Q: What is the target?

A: It is a Bacillales protein containing the MpsC domain of a Na+-translocating membrane potential-generating system. The binder is a nanobody.

Q: Here is the target sequence: MTRIVHTFNNLVRDVRKKHVGKGPDQITTRFVGSWAVCEMKGNMTSVEKFAIRNDEGKRIVRELRTTFVKEIYKESQIRSEIENVVDAKLITLFCDFDVELDIAVTVYVFDRPLGLDGDT

And the starting nanobody: QVQLQESGGGLVQPGGSLRLSCAASGSDFSLLIVGWYRQAPGKQREQVATILGEDVTVYADSVKGRFTISRDNAKNTVYLQMNSLKPEDTAVYYCNALVLLRGLRLQESWGQGTQVTVSS

In silico complex, binder last:
């Protein structure tokens, strides 16, 4: 196990804590080729948890959370921080959020293989 | 940074009606999700109603059909119309919101509460 995955997770957690006021309860990252696959649990506020009691609320909360993550990583300072951890340029990211299970997934796509395959 | 101010509470007879208001103030904010909680003496705080988007609403089973939540985005104000009030509706009513602040920050904000008393 390398220290890079712990550094990556701490950065991701700190970014969420800074922008949302709380970070996830649990975070797990796997590196696969040029990708970092990050799973986060325990993200939702109490008002969001109530809002998802109907289907339209689920859709809105999911869209709010996924859009917000993409906007955060448009900041050049935040991009540079995550790029410095893995020594590669961030090309794009994909994200989704399962509001019922309170699980967020972000896949960071970098410009080269990271040489970190199998790290957890 | 965003302040929520409730108003419209008071004393009313069973079967009566009240309209609560939650006015939000501050600089450079957006209300994303706004809800009403209530807390009776010696009881846990419970969520009553939530509004997100323009007209997506969620209600606790105990108030469905009697309470209506709505919003006026031009005034940054959310309303709770309470009809057919019962003694068990007696509580301090709080509004809360998930607020988008300047700098891509989400914050959960709370009002100070307004007393609703339903008594003959």
């Amino acid at each position: 196990m390398t220290r890079i995955v712990h550094t990556f997770n701490n950065l991701v957690r700190d970014v969420r804590k800074k922008h949302v006021g709380k970070g996830p309860d649990q975070i797990t990252t796997r590196f696969v080729g040029s990708w970092a696959v990050c799973e986060m649990k325990g993200n939702m506020t109490s008002v969001e948890k109530f809002a998802i009691r109907n289907d339209e609320g689920k859709r809105i909360v999911r869209e709010l959370r996924t859009t917000f993550v993409k906007e955060i990583y448009k900041e050049s300072q935040i991009r540079s921080e995550i790029e410095n951890v893995v020594d590669a340029k961030l090309i794009t990211l994909f994200c989704d959020f399962d509001v019922e299970l309170d699980i967020a997934v972000t896949v960071y796509v970098f410009d080269r293989p990271l040489g970190l395959d199998g790290d957890t | 940074q965003v302040q929520l101010q409730e108003s419209g509470g008071g004393l009313v007879q069973p079967g009566g009606s009240l309209r609560l208001s939650c006015a939000a103030s501050g600089s450079d904010f957006s209300l994303l999700i706004v809800g009403w909680y209530r807390q009776a003496p010696g009881k846990q705080r419970e969520q009553v109603a939530t509004i997100l988007g323009e007209d997506v609403t969620v209600y606790a089973d105990s108030v469905k059909g009697r309470f209506t939540i709505s919003r006026d985005n031009a005034k940054n104000t959310v309303y709770l119309q309470m009809n057919s009030l019962k003694p068990e509706d007696t509580a301090v009513y709080y509004c809360n919101a998930l607020v988008l602040l300047r700098g891509l920050r989400l914050q959960e904000s709370w009002g100070q509460g307004t007393q609703v008393t339903v008594s003959s």

Where do they meet?

A: On a mostly helical surface spanning target residues Lys18 to Gly21 and Thr45 to Ile72. Numbering is sequential along each chain, with no antibody scheme. All structures and outcomes here are computed, not measured.

Q: The baseline is the best design so far, and each step mutates it. Is V58S, in CDR2, an improvement or a regression?

A: A predicted regression. Binder Val58 rests against target Phe50, Ala51 and Arg53. Small, polar serine probably covers that patch poorly, and no reliable pose emerges.

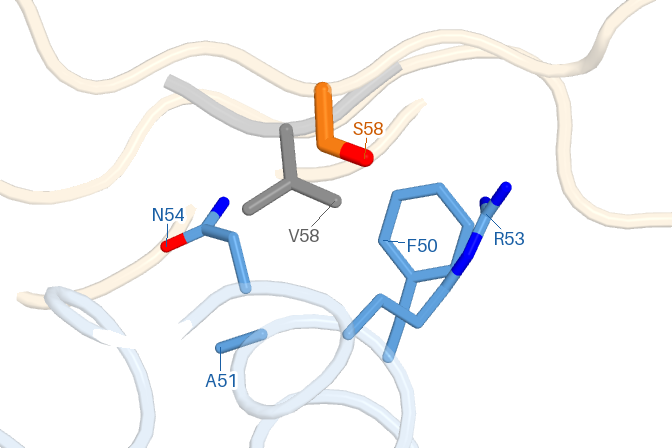
V58S beside target Phe50, Ala51 and Arg53, with the old side chain gray, the new one orange and target residues blue. Dashes in these pictures mark polar contacts in a single prediction; only those that persist from model to model count as bonds in the text.

Q: Is G103N+L104H, in CDR3, likely to hurt?

A: Yes, it likely does, and its placement is uncertain. Binder Gly103 grazes target His19, while Leu104 lies against target Phe68 and Glu71. Lost glycine flexibility or lost hydrophobic contact could be responsible.

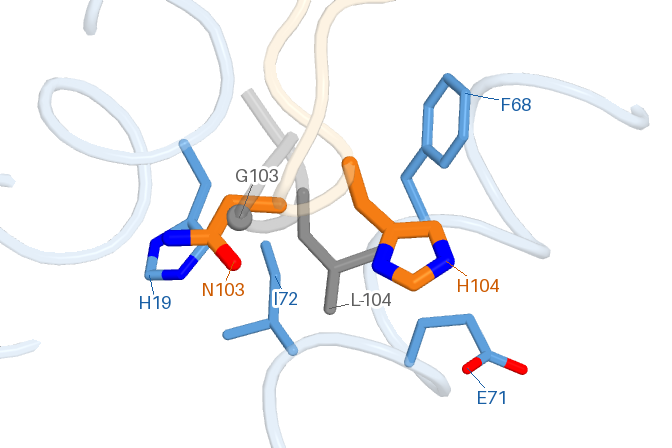
G103N+L104H near target His19, Phe68 and Glu71.

Q: T50P+L106H: gain, loss or wash?

A: A predicted loss, without a dependable pose. In CDR2, Thr50 touches target Phe50. In CDR3, Leu106 meets target Val20 and Phe68 and hydrogen-bonds to His19, backbone to backbone. Proline may distort the strand, or histidine may be too polar.

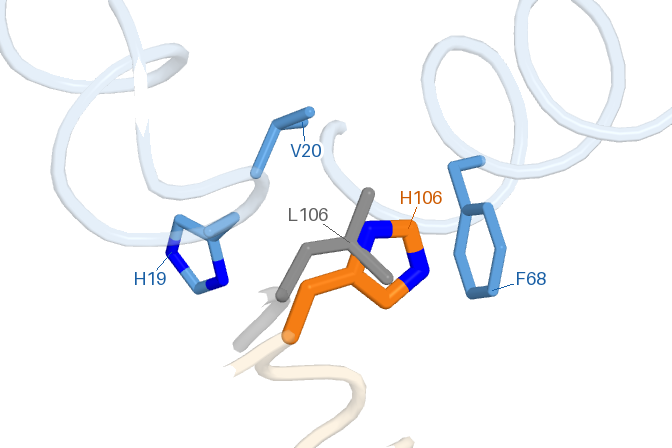
L106H with target His19, Val20 and Phe68.

Q: Should V56L+L104K bind less well?

A: Yes, weaker binding is anticipated, and the pose is unresolved. In CDR2, Val56 sits against target Glu56 and Ile60. Leucine might crowd them, or lysine might put a charge beside target Phe68.

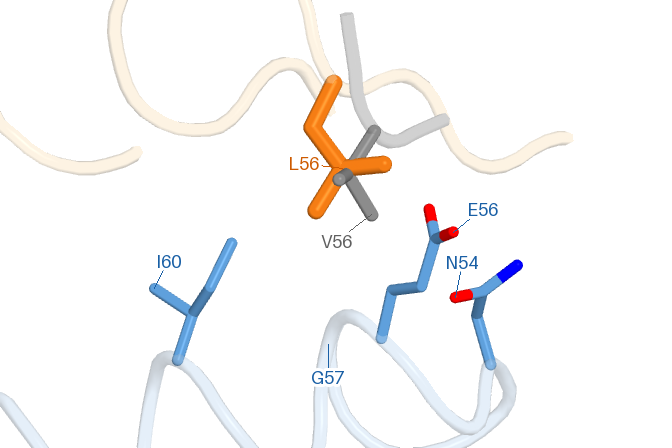
V56L among target Asn54, Glu56 and Ile60.

Q: Would you expect L32Y+L106M to help engagement?

A: Yes, it should help greatly, and this becomes the baseline. In CDR1, Tyr32 keeps leucine's contact with target Leu64. Met106 retains the old contacts and also reaches Leu64, while binder Leu104 picks up target Ile72. Binder Glu108 loses its hydrogen bond to target Ser46. Fuller hydrophobic coverage may explain the gain, though this step cannot divide the credit.

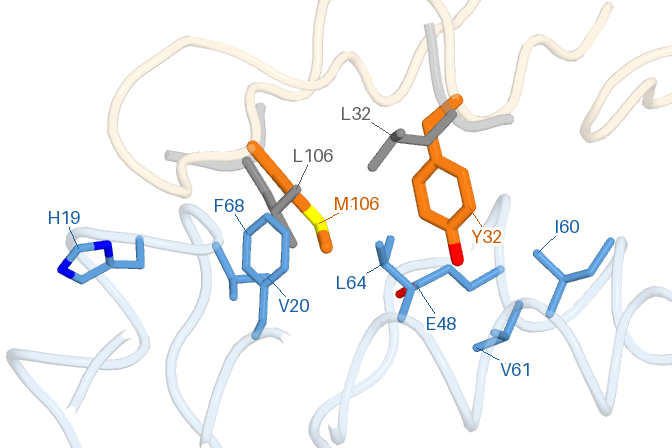
L32Y+L106M around target Val20, Leu64 and Phe68.

Q: Is V58L+M106A an improvement or a regression?

A: A large predicted regression, with no convincing pose. Alanine is probably too short to replace Met106 against target Val20, Leu64 and Phe68, and leucine may fit poorly beside target Phe50.

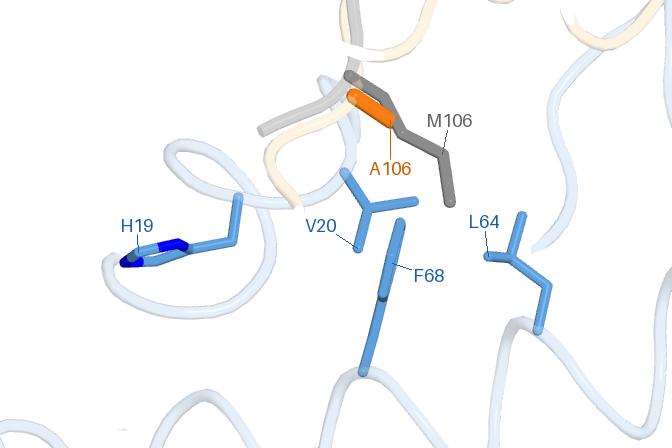
M106A facing target Val20, Leu64 and Phe68.

Q: Is Q107R likely to hurt?

A: No, it should help, and it is carried forward. In CDR3, Gln107 has no lasting target contact, whereas the longer arginine hydrogen-bonds to the backbone of target Lys18, plausibly anchoring the loop. Binder Leu100 also replaces Met106 against target Leu64.

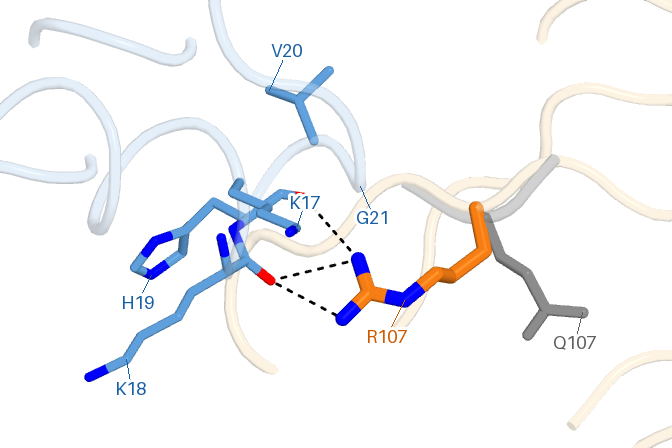
Q107R near target Lys18 and His19.

Q: Y32P+M106L: gain, loss or wash?

A: A heavy predicted loss. Both positions keep their target partners, but binder Ile33 loses target Glu48 and binder Val56 loses target Asn54, while other contacts form. Proline may reshape CDR1, though its effect is not isolated.

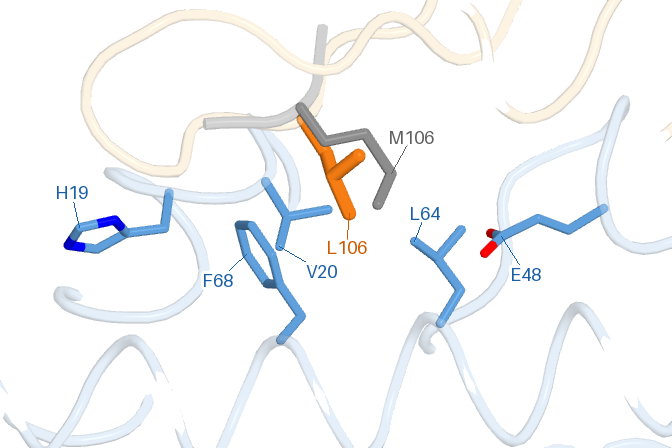
M106L with target His19, Val20 and Phe68.

Q: Should Y59F bind less well?

A: No, comparable binding is anticipated, so the baseline stays. Either ring at this CDR2 position only brushes target Phe50 and Arg53, suggesting the hydroxyl matters little.

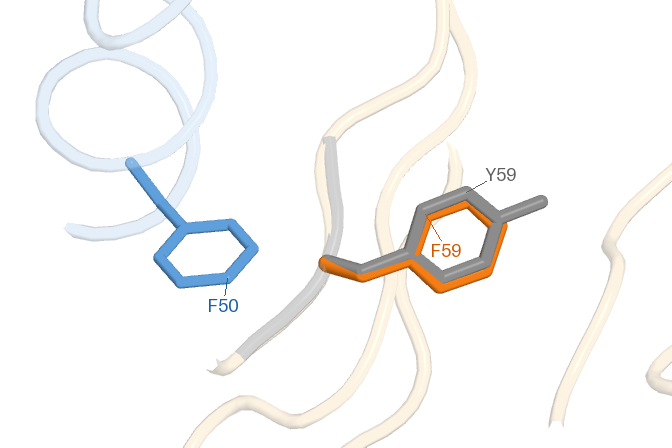
Y59F beside target Phe50.

Q: Would you expect M106L alone to help?

A: No, it should hinder engagement. Leucine keeps methionine's contacts and adds target Leu64, but binder Leu100 loses that residue. Flexible, unbranched methionine may share the space better. The milder loss here also suggests that Pro32 adds harm in the earlier pair.

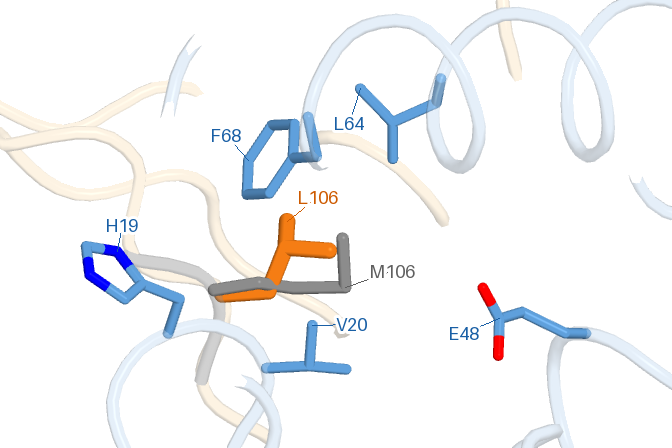
M106L among target Val20, Leu64 and Phe68.

Q: Is Y32A+Y59V an improvement or a regression?

A: A large predicted regression. Ala32 still touches target Leu64, and Val59 only skims target Phe50. Binder Leu98 loses target Thr45 and Val47, and binder Leu104 loses target Ile72, despite gains elsewhere. Removing two rings may change how the nanobody sits.

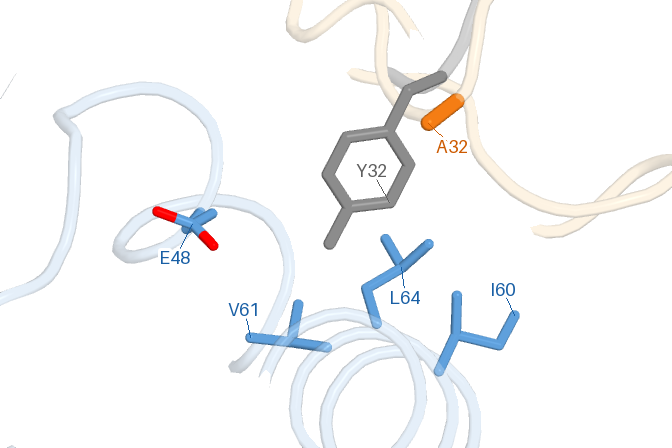
Y32A near target Glu48 and Leu64.

Q: Is Y32L+M106L likely to hurt?

A: Yes, it likely does. Both restored leucines keep the same target partners, but framework Gln47 loses its hydrogen bond to target Ser46 as binder Glu108 gains one. M106L alone is also unfavorable, so tyrosine's contribution remains unclear.

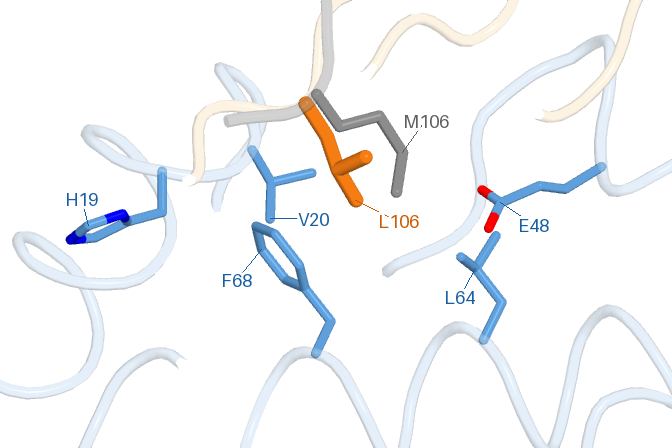
M106L against target Val20 and Phe68.

Q: L52D: gain, loss or wash?

A: A severe predicted loss, leaving no trustworthy pose. In CDR2, Leu52 covers target Ala51 and Ile60. Aspartate would probably bury a charge against nonpolar groups that cannot compensate for it.

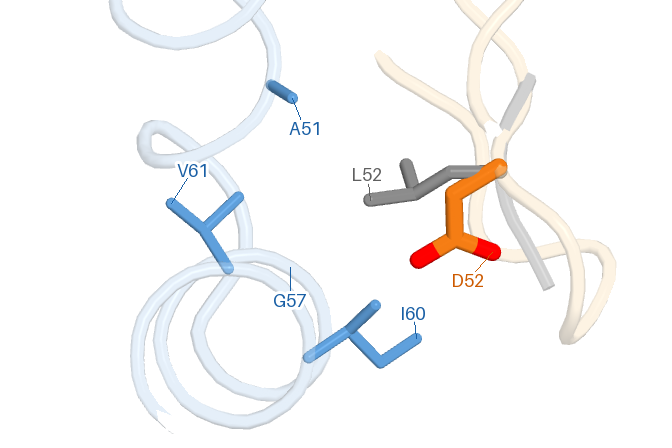
L52D, laid onto the baseline's pose, near target Ala51 and Ile60.

Q: Should Y59L+L104T bind less well?

A: No, better binding is anticipated, making this the baseline. Leu59 remains peripheral. Thr104 keeps leucine's contacts with target Phe68, Glu71 and Ile72, and its backbone and that of binder Gly103 now hydrogen-bond to target His19. Binder Tyr32 gains a hydrogen bond to target Glu48. The loop may seat better, but neither mutation is tested alone.

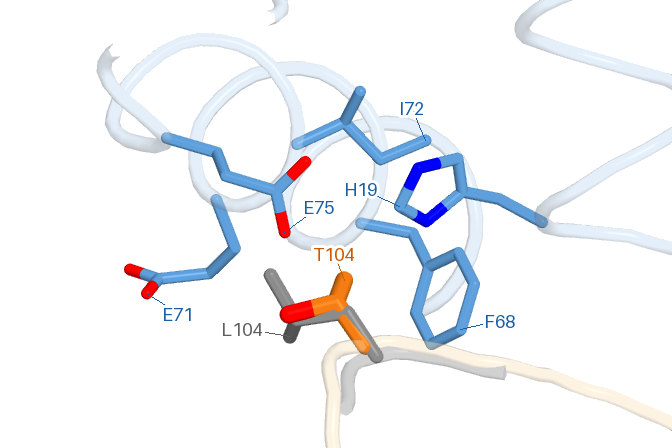
L104T with target His19, Phe68, Glu71 and Ile72.

Q: Would you expect R107N to help?

A: No, it should hinder engagement. The hydrogen bond to target Lys18 disappears, as does binder Gly103's to target His19. Like glutamine, asparagine seems too short to hold on here.

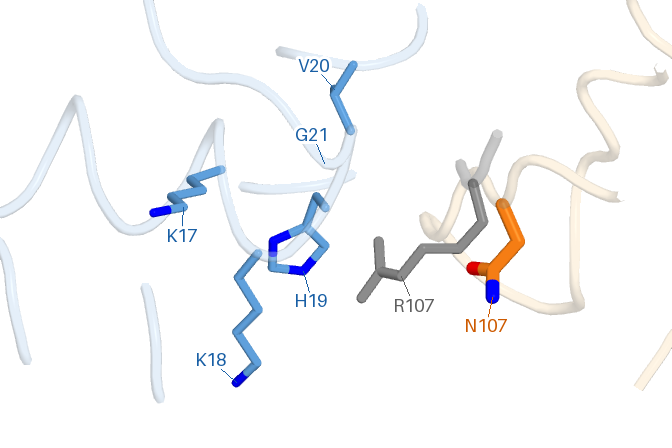
R107N near target Lys18 and His19.

Q: Is N96F+T104M an improvement or a regression?

A: Neither; it is predicted to be on par and is not kept. In CDR3, Phe96 presses against target Val47, which asparagine only grazes. Met104 keeps threonine's contacts except target Ile72. The effects may cancel, or both may be small.

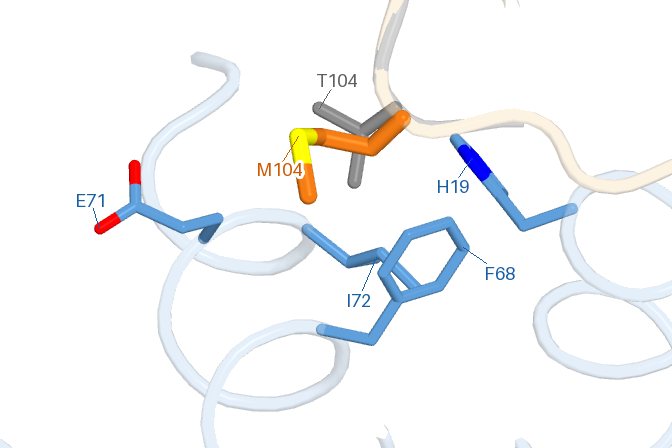
T104M beside target Phe68, Glu71 and Ile72.

Q: Is V58Y likely to hurt?

A: Yes, it likely hurts badly. Tyrosine hydrogen-bonds to target Arg53 but gives up valine's contact with target Ala51, and binder Tyr32 loses target Glu48. The ring probably shifts the binder. With serine also unfavorable, this spot seems to suit a compact hydrophobic residue.

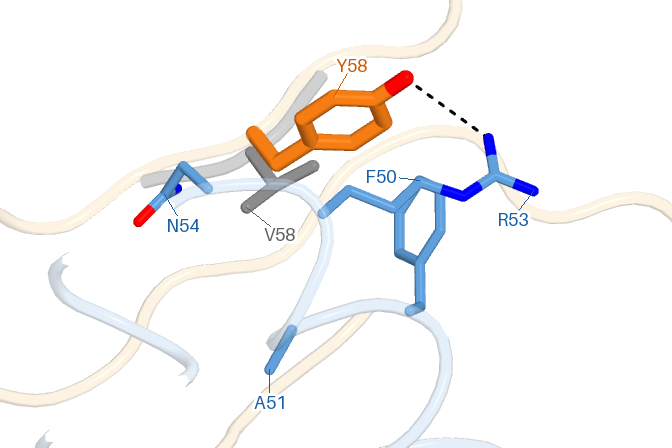
V58Y with target Phe50, Ala51 and Arg53.

Q: V56F: gain, loss or wash?

A: A large predicted loss. Phenylalanine adds target Gly57 to valine's partners, Asn54, Glu56 and Ile60. However, binder Leu100, Gly103 and Thr104 lose target Leu64, His19 and Phe68, respectively. Extra bulk in CDR2 may pry CDR3 away.

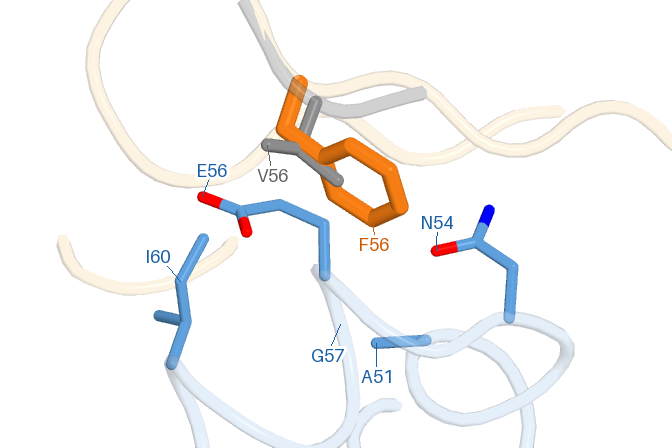
V56F among target Asn54, Glu56, Gly57 and Ile60.

Q: Which design comes out best?

A: The one carrying L32Y+Y59L+L104T+L106M+Q107R, predicted to bind far better than the start, with a confidently modelled interface.

Its sequence is: QVQLQESGGGLVQPGGSLRLSCAASGSDFSLYIVGWYRQAPGKQREQVATILGEDVTVLADSVKGRFTISRDNAKNTVYLQMNSLKPEDTAVYYCNALVLLRGTRMRESWGQGTQVTVSS

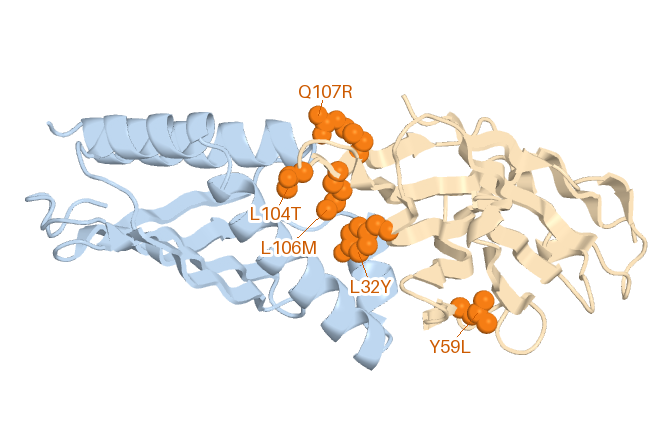
The final complex, with the target pale blue, the binder pale orange and side chains that differ from the start as orange spheres.

Q: What does this target want from a binder?

A: In CDR2, the predictions favor compact hydrophobic side chains: Leu52 against target Ala51 and Ile60, Val56 beside Ile60, and Val58 against Phe50 and Ala51.

In CDR3, they favor Met106 against target Val20 and Phe68, Arg107 reaching the backbone of target Lys18, and backbone hydrogen bonds to target His19. Binder Leu98 and Leu100 add nonpolar cover around target Val47 and Leu64. Thr104 beside target Phe68 and Tyr32 against target Glu48 and Leu64 belong to the best design, though each arrives in a pair.

They disfavor aspartate at binder position 52, an aromatic ring at 56 or 58, serine at 58, leucine at 106 and shorter amides at 107. Proline at 32 or 50 looks risky, on paired evidence only. A new local contact is not enough when the modelled interface loosens elsewhere.